The target is the RNase III domain of putative ribonuclease 3 from Frog virus 3.

Target sequence: AKSVKDKYIPVIVGRRDLWNKVFTPKSVNPDDNYEALEIVGDGVASYFFPSYFLKRFPQLNSPKGVKTVARLKIYYGSKKSFSSIADSLGFWKFIRSGPVPVNPSTRESLLEDTFEAFLGAVCMAVD

Starting nanobody, numbered sequentially rather than by an antibody scheme: QVQLVESGGGLVQPGGSLRLSCAASRSILGGSETGWYRQAPGKERESVASHFGRGVTYYADSVKGRFTISRDNAKNTVYLQMNSLKPEDTAVYYCTTFHIFLGLESWGQGTQVTVSS

Predicted structure:
């Protein structure tokens, strides 16, 4: 498998129940939204990024590499990183609209939450 | 779709310095890693340095402390400052971009660096 997009987006698209939840903020549907998937996704991200970077950069798998791995985990686990990745994946156009006004901060939070929910959905779908 | 063009390679004496530049044809997508790889004759390509954003970088042990990667987003350009060059740094250097989630990967054509007296 080459990328998360190529491997997992088709899987989630085929699970309409998960796809719909991933893109539904609490403000749109308080009874059926992405929040539970978001909790799962937070854990998935914490595992995925360090694991990925240790494989990608084998020299980091040593005491000398620990600081770099820790910095990469913090960087990729940040709100800005999650929202940027989600935006690059094209998620914005699928996020359902609600009554809450959208500004740059709200947009960033919705993208962040949706990305975490996507990771949670992937975990649930491939389990 | 992003085209990358390297420049700044050449012949330099041991202990010398070079600055490699990599011009991108358009803005690099958010969430992308940019980096430099090198390949010496008869050897496999190896990662030299990567820049992930907001000051987060990776350096191969063989170049740590001697090479510095930086990025100028306004100019769509990635730099590799190479100091204290050694003959074993002789290689073709390739600029790369990679987006882990989209699987987008781009490579430049390479620029030759030769460290010899």
């Amino acid at each position: 498998a080459k990328s998360v997009k190529d491997k997992y987006i088709p899987v989630i698209v085929g699970r309409r129940d998960l796809w719909n939840k991933v893109f539904t903020p609490k403000s749109v549907n308080p009874d059926d939204n992405y929040e539970a998937l978001e909790i799962v996704g937070d854990g998935v991200a914490s595992y995925f990024f360090p694991s990925y970077f240790l494989k990608r950069f084998p020299q980091l798998n040593s005491p000398k590499g620990v600081k770099t791995v820790a910095r990469l985990k913090i960087y990729y686990g940040s709100k800005k990183s999650f929202s940027s990745i989600a935006d690059s994946l094209g998620f914005w156009k699928f996020i359902r609209s609600g009554p809450v006004p959208v500004n740059p901060s709200t947009r960033e939070s919705l993208l962040e939450d949706t990305f975490e929910a996507f990771l949670g959905a992937v975990c649930m779908a491939v389990d | 779709q992003v085209q990358l063009v390297e420049s700044g390679g050449g012949l330099v004496q041991p202990g010398g310095s070079l600055r490699l530049s990599c011009a991108a044809s358009r803005s690099i997508l958010g969430g992308s890693e940019t980096g430099w790889y090198r390949q010496a004759p008869g050897k496999e390509r190896e990662s030299v340095a990567s820049h992930f954003g907001r000051g987060v970088t990776y350096y191969a042990d063989s170049v740590k402390g001697r090479f510095t990667i930086s990025r100028d987003n306004a100019k769509n350009t990635v730099y590799l400052q190479m100091n204290s060059l050694k003959p074993e740094d002789t290689a073709v250097y390739y600029c790369t971009t990679f987006h882990i989630f989209l699987g987008l990967e781009s490579w430049g054509q390479g620029t030759q660096v030769t460290v010899s007296s």

All structures and effects on binding described here are computed predictions, not laboratory measurements.

The first variant, G31Y with L102I, is flagged for a predicted loss of affinity against its parent, the starting design. In the parent, CDR1 residue G31 grazes target Y76, S84 and I85, while CDR3 residue L102 rests on target S88 and L89. The variant cannot be placed reliably, so its contacts offer no explanation, and neither mutation is kept.

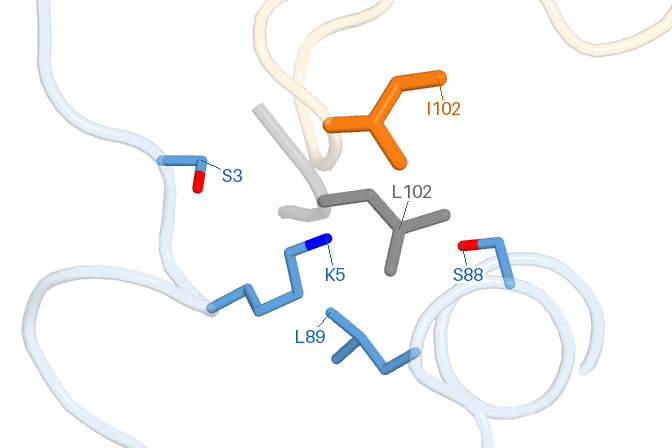
L102I near target S3, K5, S88 and L89, with the old side chain gray, the new one orange and target residues blue. These views use one predicted model apiece and draw its polar contacts as dashes; the description keeps to bonds found in a majority of the models.

With F52Y and G103N, binding is expected to fall sharply. The parent's F52, in CDR2, sits among target F53, F57, L72, Y75 and Y76, where an added hydroxyl may be hard to accommodate. Its G103, in CDR3, only brushes target S3. The new pose is uncertain, and the parent stands.

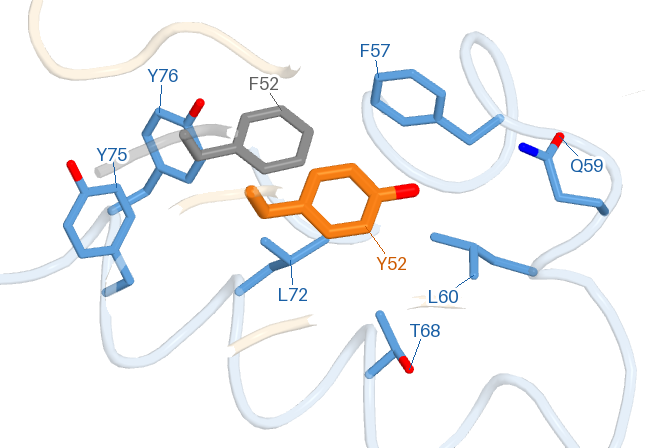
F52Y near target F57, L72, Y75 and Y76.

Under G30Q, Y58L and F101D, predicted affinity drops steeply. In the parent, the G30 backbone hydrogen-bonds to target S88, Y58 lies against target F57 and L60, and F101 nestles among target V4, F49, I85 and F115. Putting a charge in that greasy pocket is probably costly, though three mutations and no dependable pose leave this unproven.

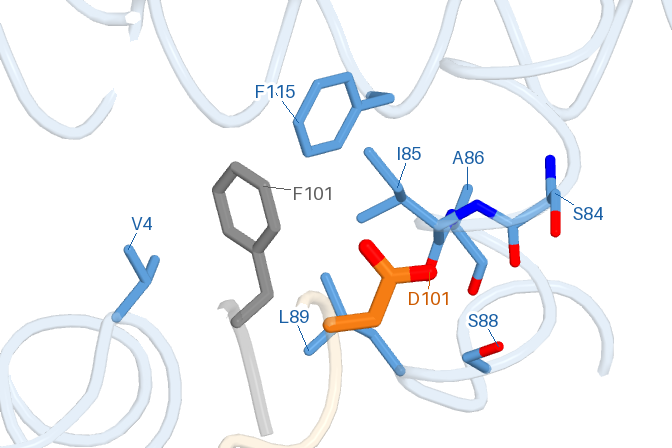
F101D laid onto the parent's pose, near target V4, I85, L89 and F115.

The variant pairing F52Y with Y58M is modelled to associate less readily than the parent. It alters two CDR2 rings that share target F57, which may loosen their joint packing, but no trustworthy structure emerges to confirm this.

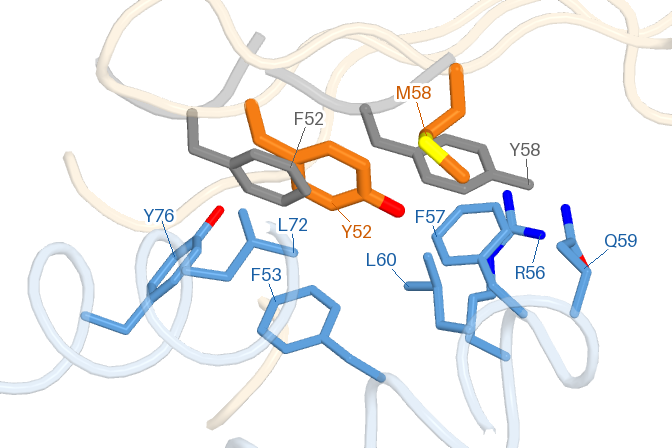
F52Y and Y58M near target F53, F57, L60, L72 and Y76.

Y58M with G103L raises a flag for a large predicted loss of affinity. Again the pose is unresolved. Both F52Y and Y58M fare worse alongside a mutation of binder G103 than with each other, hinting that the glycine's small size or backbone freedom matters.

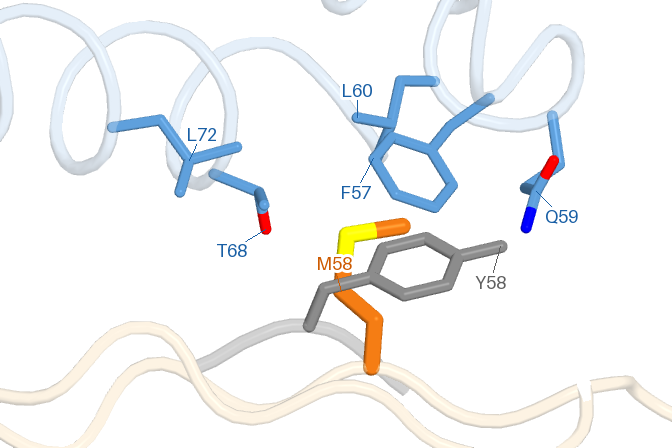
Y58M near target F57, Q59, L60, T68 and L72.

Once V56T and G103A are introduced, binding is expected to decrease greatly, so the starting design remains the parent. Its V56 lies against target L72 and Y75, and threonine would bring a hydroxyl to that nonpolar contact. Alanine might also constrain CDR3, but the variant has no convincing placement in which to check either idea.

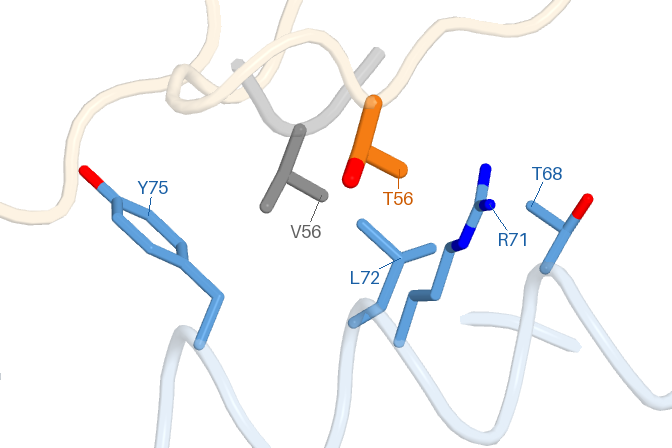
V56T near target T68, R71, L72 and Y75.

Under R54K and Y58H, computed affinity moves downward. Binder K54 still touches target Y75 but lacks the arginine's hydrogen bonds to the Y75 backbone and S78. Binder H58 keeps target L60 and loses F57. The pose shifts, and although framework S47 gains a hydrogen bond to target Q59, the salt bridge from binder E33 to target R56 breaks. These losses plausibly outweigh the gains.

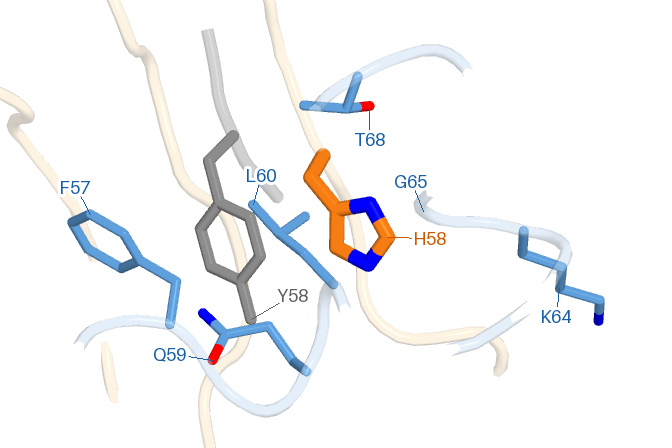
Y58H near target F57, Q59, L60 and T68.

Carrying G30S, R54G and Y58I, the binder is predicted to associate more readily, and this variant becomes the parent. Its I58 holds target F57 and L60 and also reaches T68. Binder G54 gives up the arginine's contacts for a backbone hydrogen bond to target R71, as CDR2 loses contacts with target Y75. In CDR1, position 30 loses its bond to target S88, while the G31 backbone gains one to target Y76. A branched aliphatic side chain at 58 and a more flexible loop may fit this surface better, though no mutation can be credited alone.

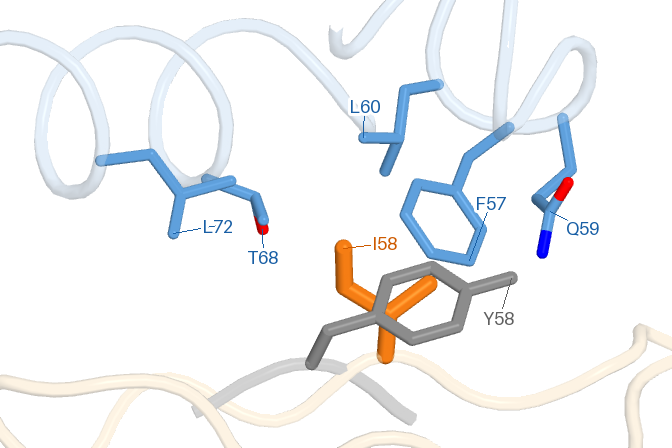
Y58I near target F57, L60, T68 and L72.

G31L with I100P registers as little predicted change in affinity and is not kept. Binder L31 adds packing against target Y75 and S81. Where binder I100 meets target F48 and Y52, proline meets F49, Y52, F53 and Y76. The backbone hydrogen bond between binder F101 and target K5 disappears, so gains and losses may cancel.

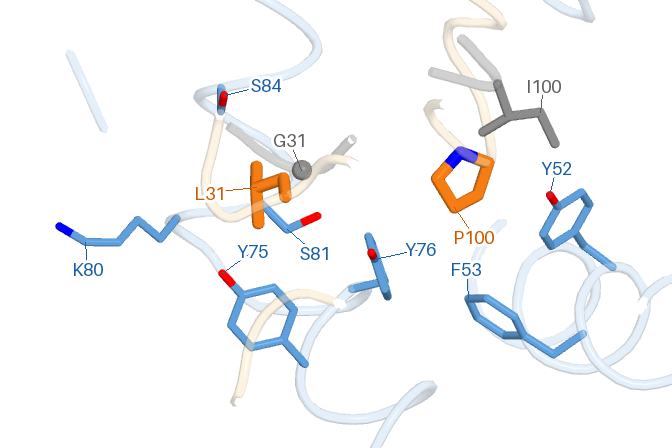
I100P and G31L near target Y52, F53, Y75, Y76 and S81.

With S50V, Y59T and F101I in place, binding is expected to weaken. Binder V50 touches target F57 as serine does, but T59 loses the backbone hydrogen bond to target Q59. Binder I101 occupies the hydrophobic pocket without reaching target F48, which the parent's F101 contacts. Poorer filling or the lost bond could account for the decline.

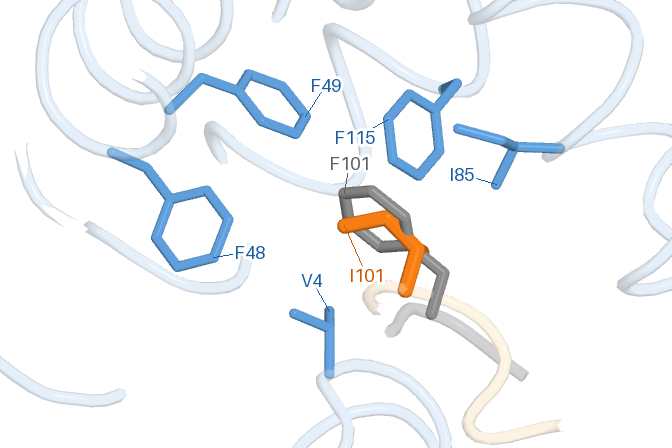
F101I near target V4, F48, F49, I85 and F115.

Under T57I and Y59F, modelled affinity hardly moves, and the parent is retained. Binder T57 only skims target T68, and isoleucine finds no lasting contact. Binder F59 preserves the bond to target Q59, which runs through the backbone and so should not need the tyrosine hydroxyl.

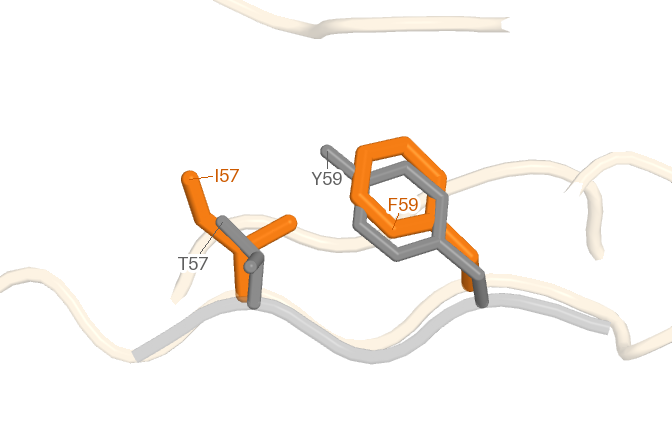
Y59F and T57I, with no target residue close enough to draw.

The I100Y and F101I variant is predicted to bind less readily than the parent. Binder Y100 retains target F48 and Y52 and adds V4, while binder I101 again falls short of target F48. A second decline with F101I suggests that the pocket prefers the larger aromatic ring, although the mutation never appears alone.

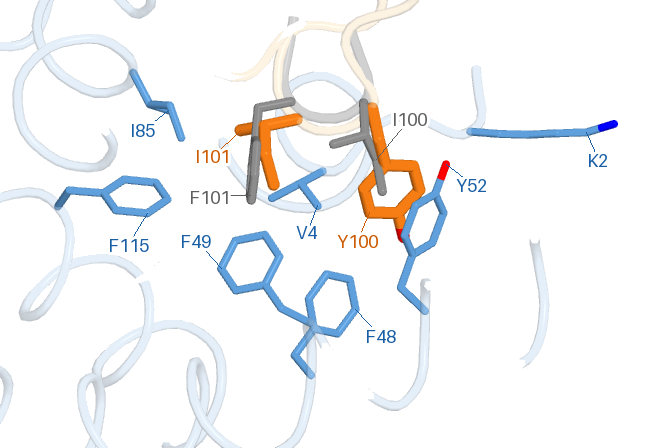
F101I and I100Y near target V4, F48, F49, Y52, I85 and F115.

F52D with F98I is flagged for lower predicted affinity. Binder position 98 makes only glancing contact with target Y52 either way. Binder D52, however, loses target F53 and F57 and brings a carboxylate to a hydrophobic patch, the likelier source of the penalty. Binder F101 also loses contact with target F49 and K5.

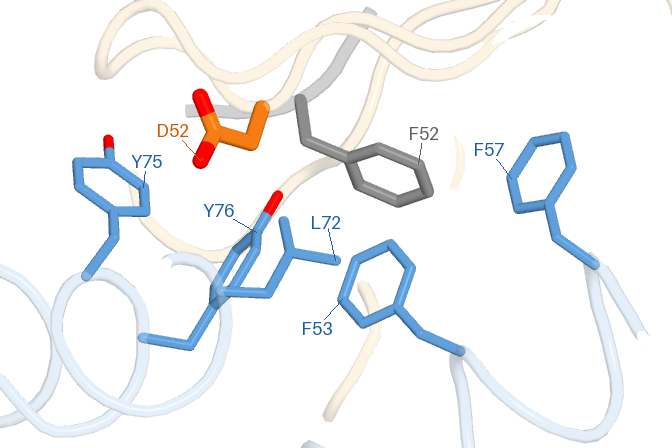
F52D near target F53, F57, L72, Y75 and Y76.

Once G31A, I100L and G103Q are made, binding is expected to decrease. Binder A31 and L100 keep their predecessors' contacts, and Q103 gains packing against target A1, K2 and S3. Elsewhere, binder I58 loses target L60, and the backbone bond from binder F101 moves from target K5 to V4. The contacts give no clear cause, but the result fits a preference for glycine at 103.

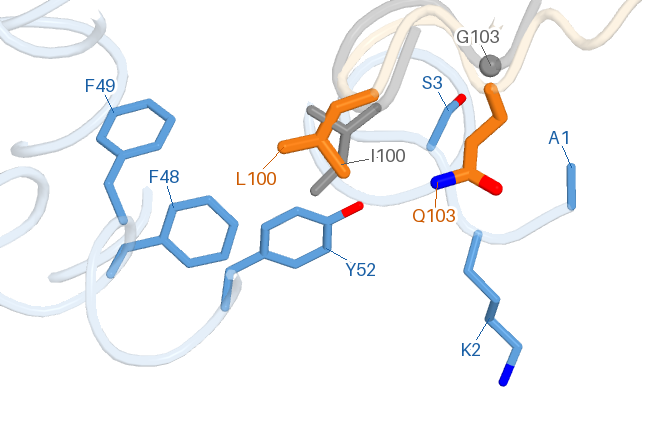
I100L and G103Q near target A1, K2, S3, F48 and Y52.

Under V56I and I100P, predicted affinity moves upward, and both mutations are carried forward. Binder I56 lies against target R71 and L72, as valine does. Binder P100 again settles among target F49, Y52, F53 and Y76, and the neighboring F101 reaches target L119 while losing its backbone bond to K5. Proline may shape CDR3 to this aromatic surface. Since it brings no net gain alongside G31L, though, either the larger I56 contributes here or L31 offsets a benefit there.

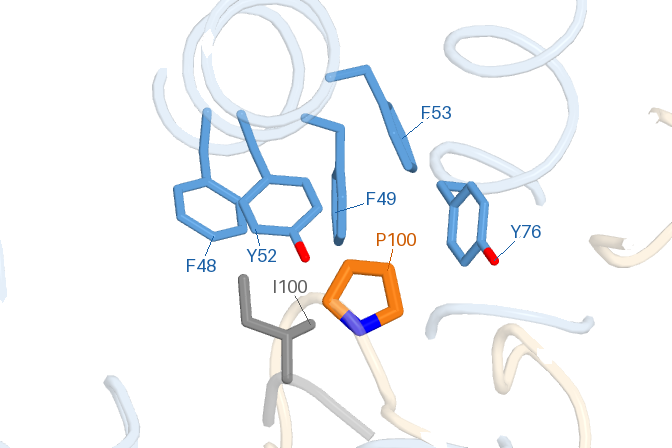
I100P near target F48, F49, Y52, F53 and Y76.

With E33D and F98H, the binder is modelled to associate more readily, giving a new parent. Its D33 keeps the salt bridge to target R56 with a shorter side chain. Its H98 trades the phenylalanine's contact with target Y52 for packing and a hydrogen bond with that same arginine. A ring that can accept a hydrogen bond plausibly suits this polar spot.

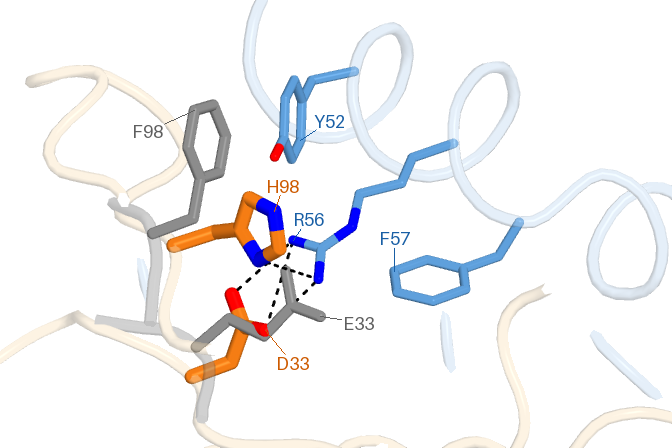
F98H and E33D near target Y52, R56 and F57.

D33E with G55S registers as roughly neutral for predicted affinity, leaving the parent in place. The salt bridge to target R56 survives, and binder position 55 still only brushes target R71. Binder G54 loses its backbone bond to target R71 as binder G53 gains one to target Y76. Either acid seems acceptable at 33, which points tentatively to F98H as the source of the preceding gain.

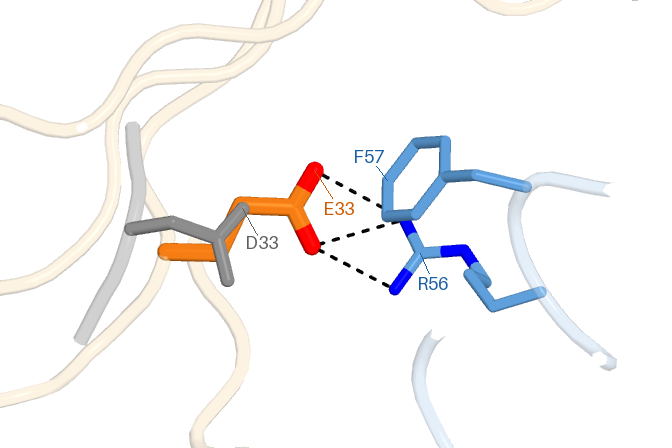
D33E near target R56 and F57.

The best design overall carries G30S, E33D, R54G, V56I, Y58I, F98H and I100P. It is predicted to bind far better than the starting nanobody, with a confidently modelled interface.

Final sequence: QVQLVESGGGLVQPGGSLRLSCAASRSILSGSDTGWYRQAPGKERESVASHFGGGITIYADSVKGRFTISRDNAKNTVYLQMNSLKPEDTAVYYCTTHHPFLGLESWGQGTQVTVSS

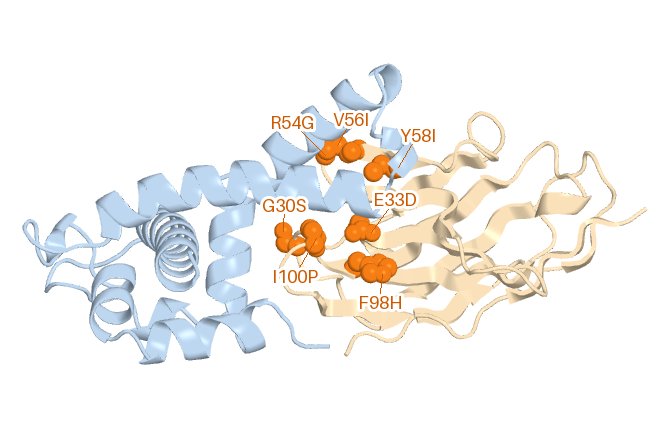
The final complex, with the target pale blue, the binder pale orange and side chains that differ from the start shown as orange spheres.

Against this target, the predictions favor a largely hydrophobic surface built from CDR2 and CDR3. In CDR2, that means phenylalanine at 52 against target F53, F57, L72 and Y76, with isoleucines at 56 and 58 covering target R71 and L72, and F57, L60 and T68. In CDR3, it means proline at 100 against the target's aromatic cluster, phenylalanine at 101 in the pocket lined by target V4, F48, F49, I85, F115 and L119, and leucine at 102 beside target S88 and L89. Target R56 is the polar anchor, met by an acid at binder position 33 and hydrogen bonds from binder H98 and framework Y37.

The predictions disfavor aspartate at binder positions 52 and 101, tyrosine at 52, isoleucine at 101, and replacing G103 despite its minimal contact. Each of these preferences is inferred from mutations made in combination.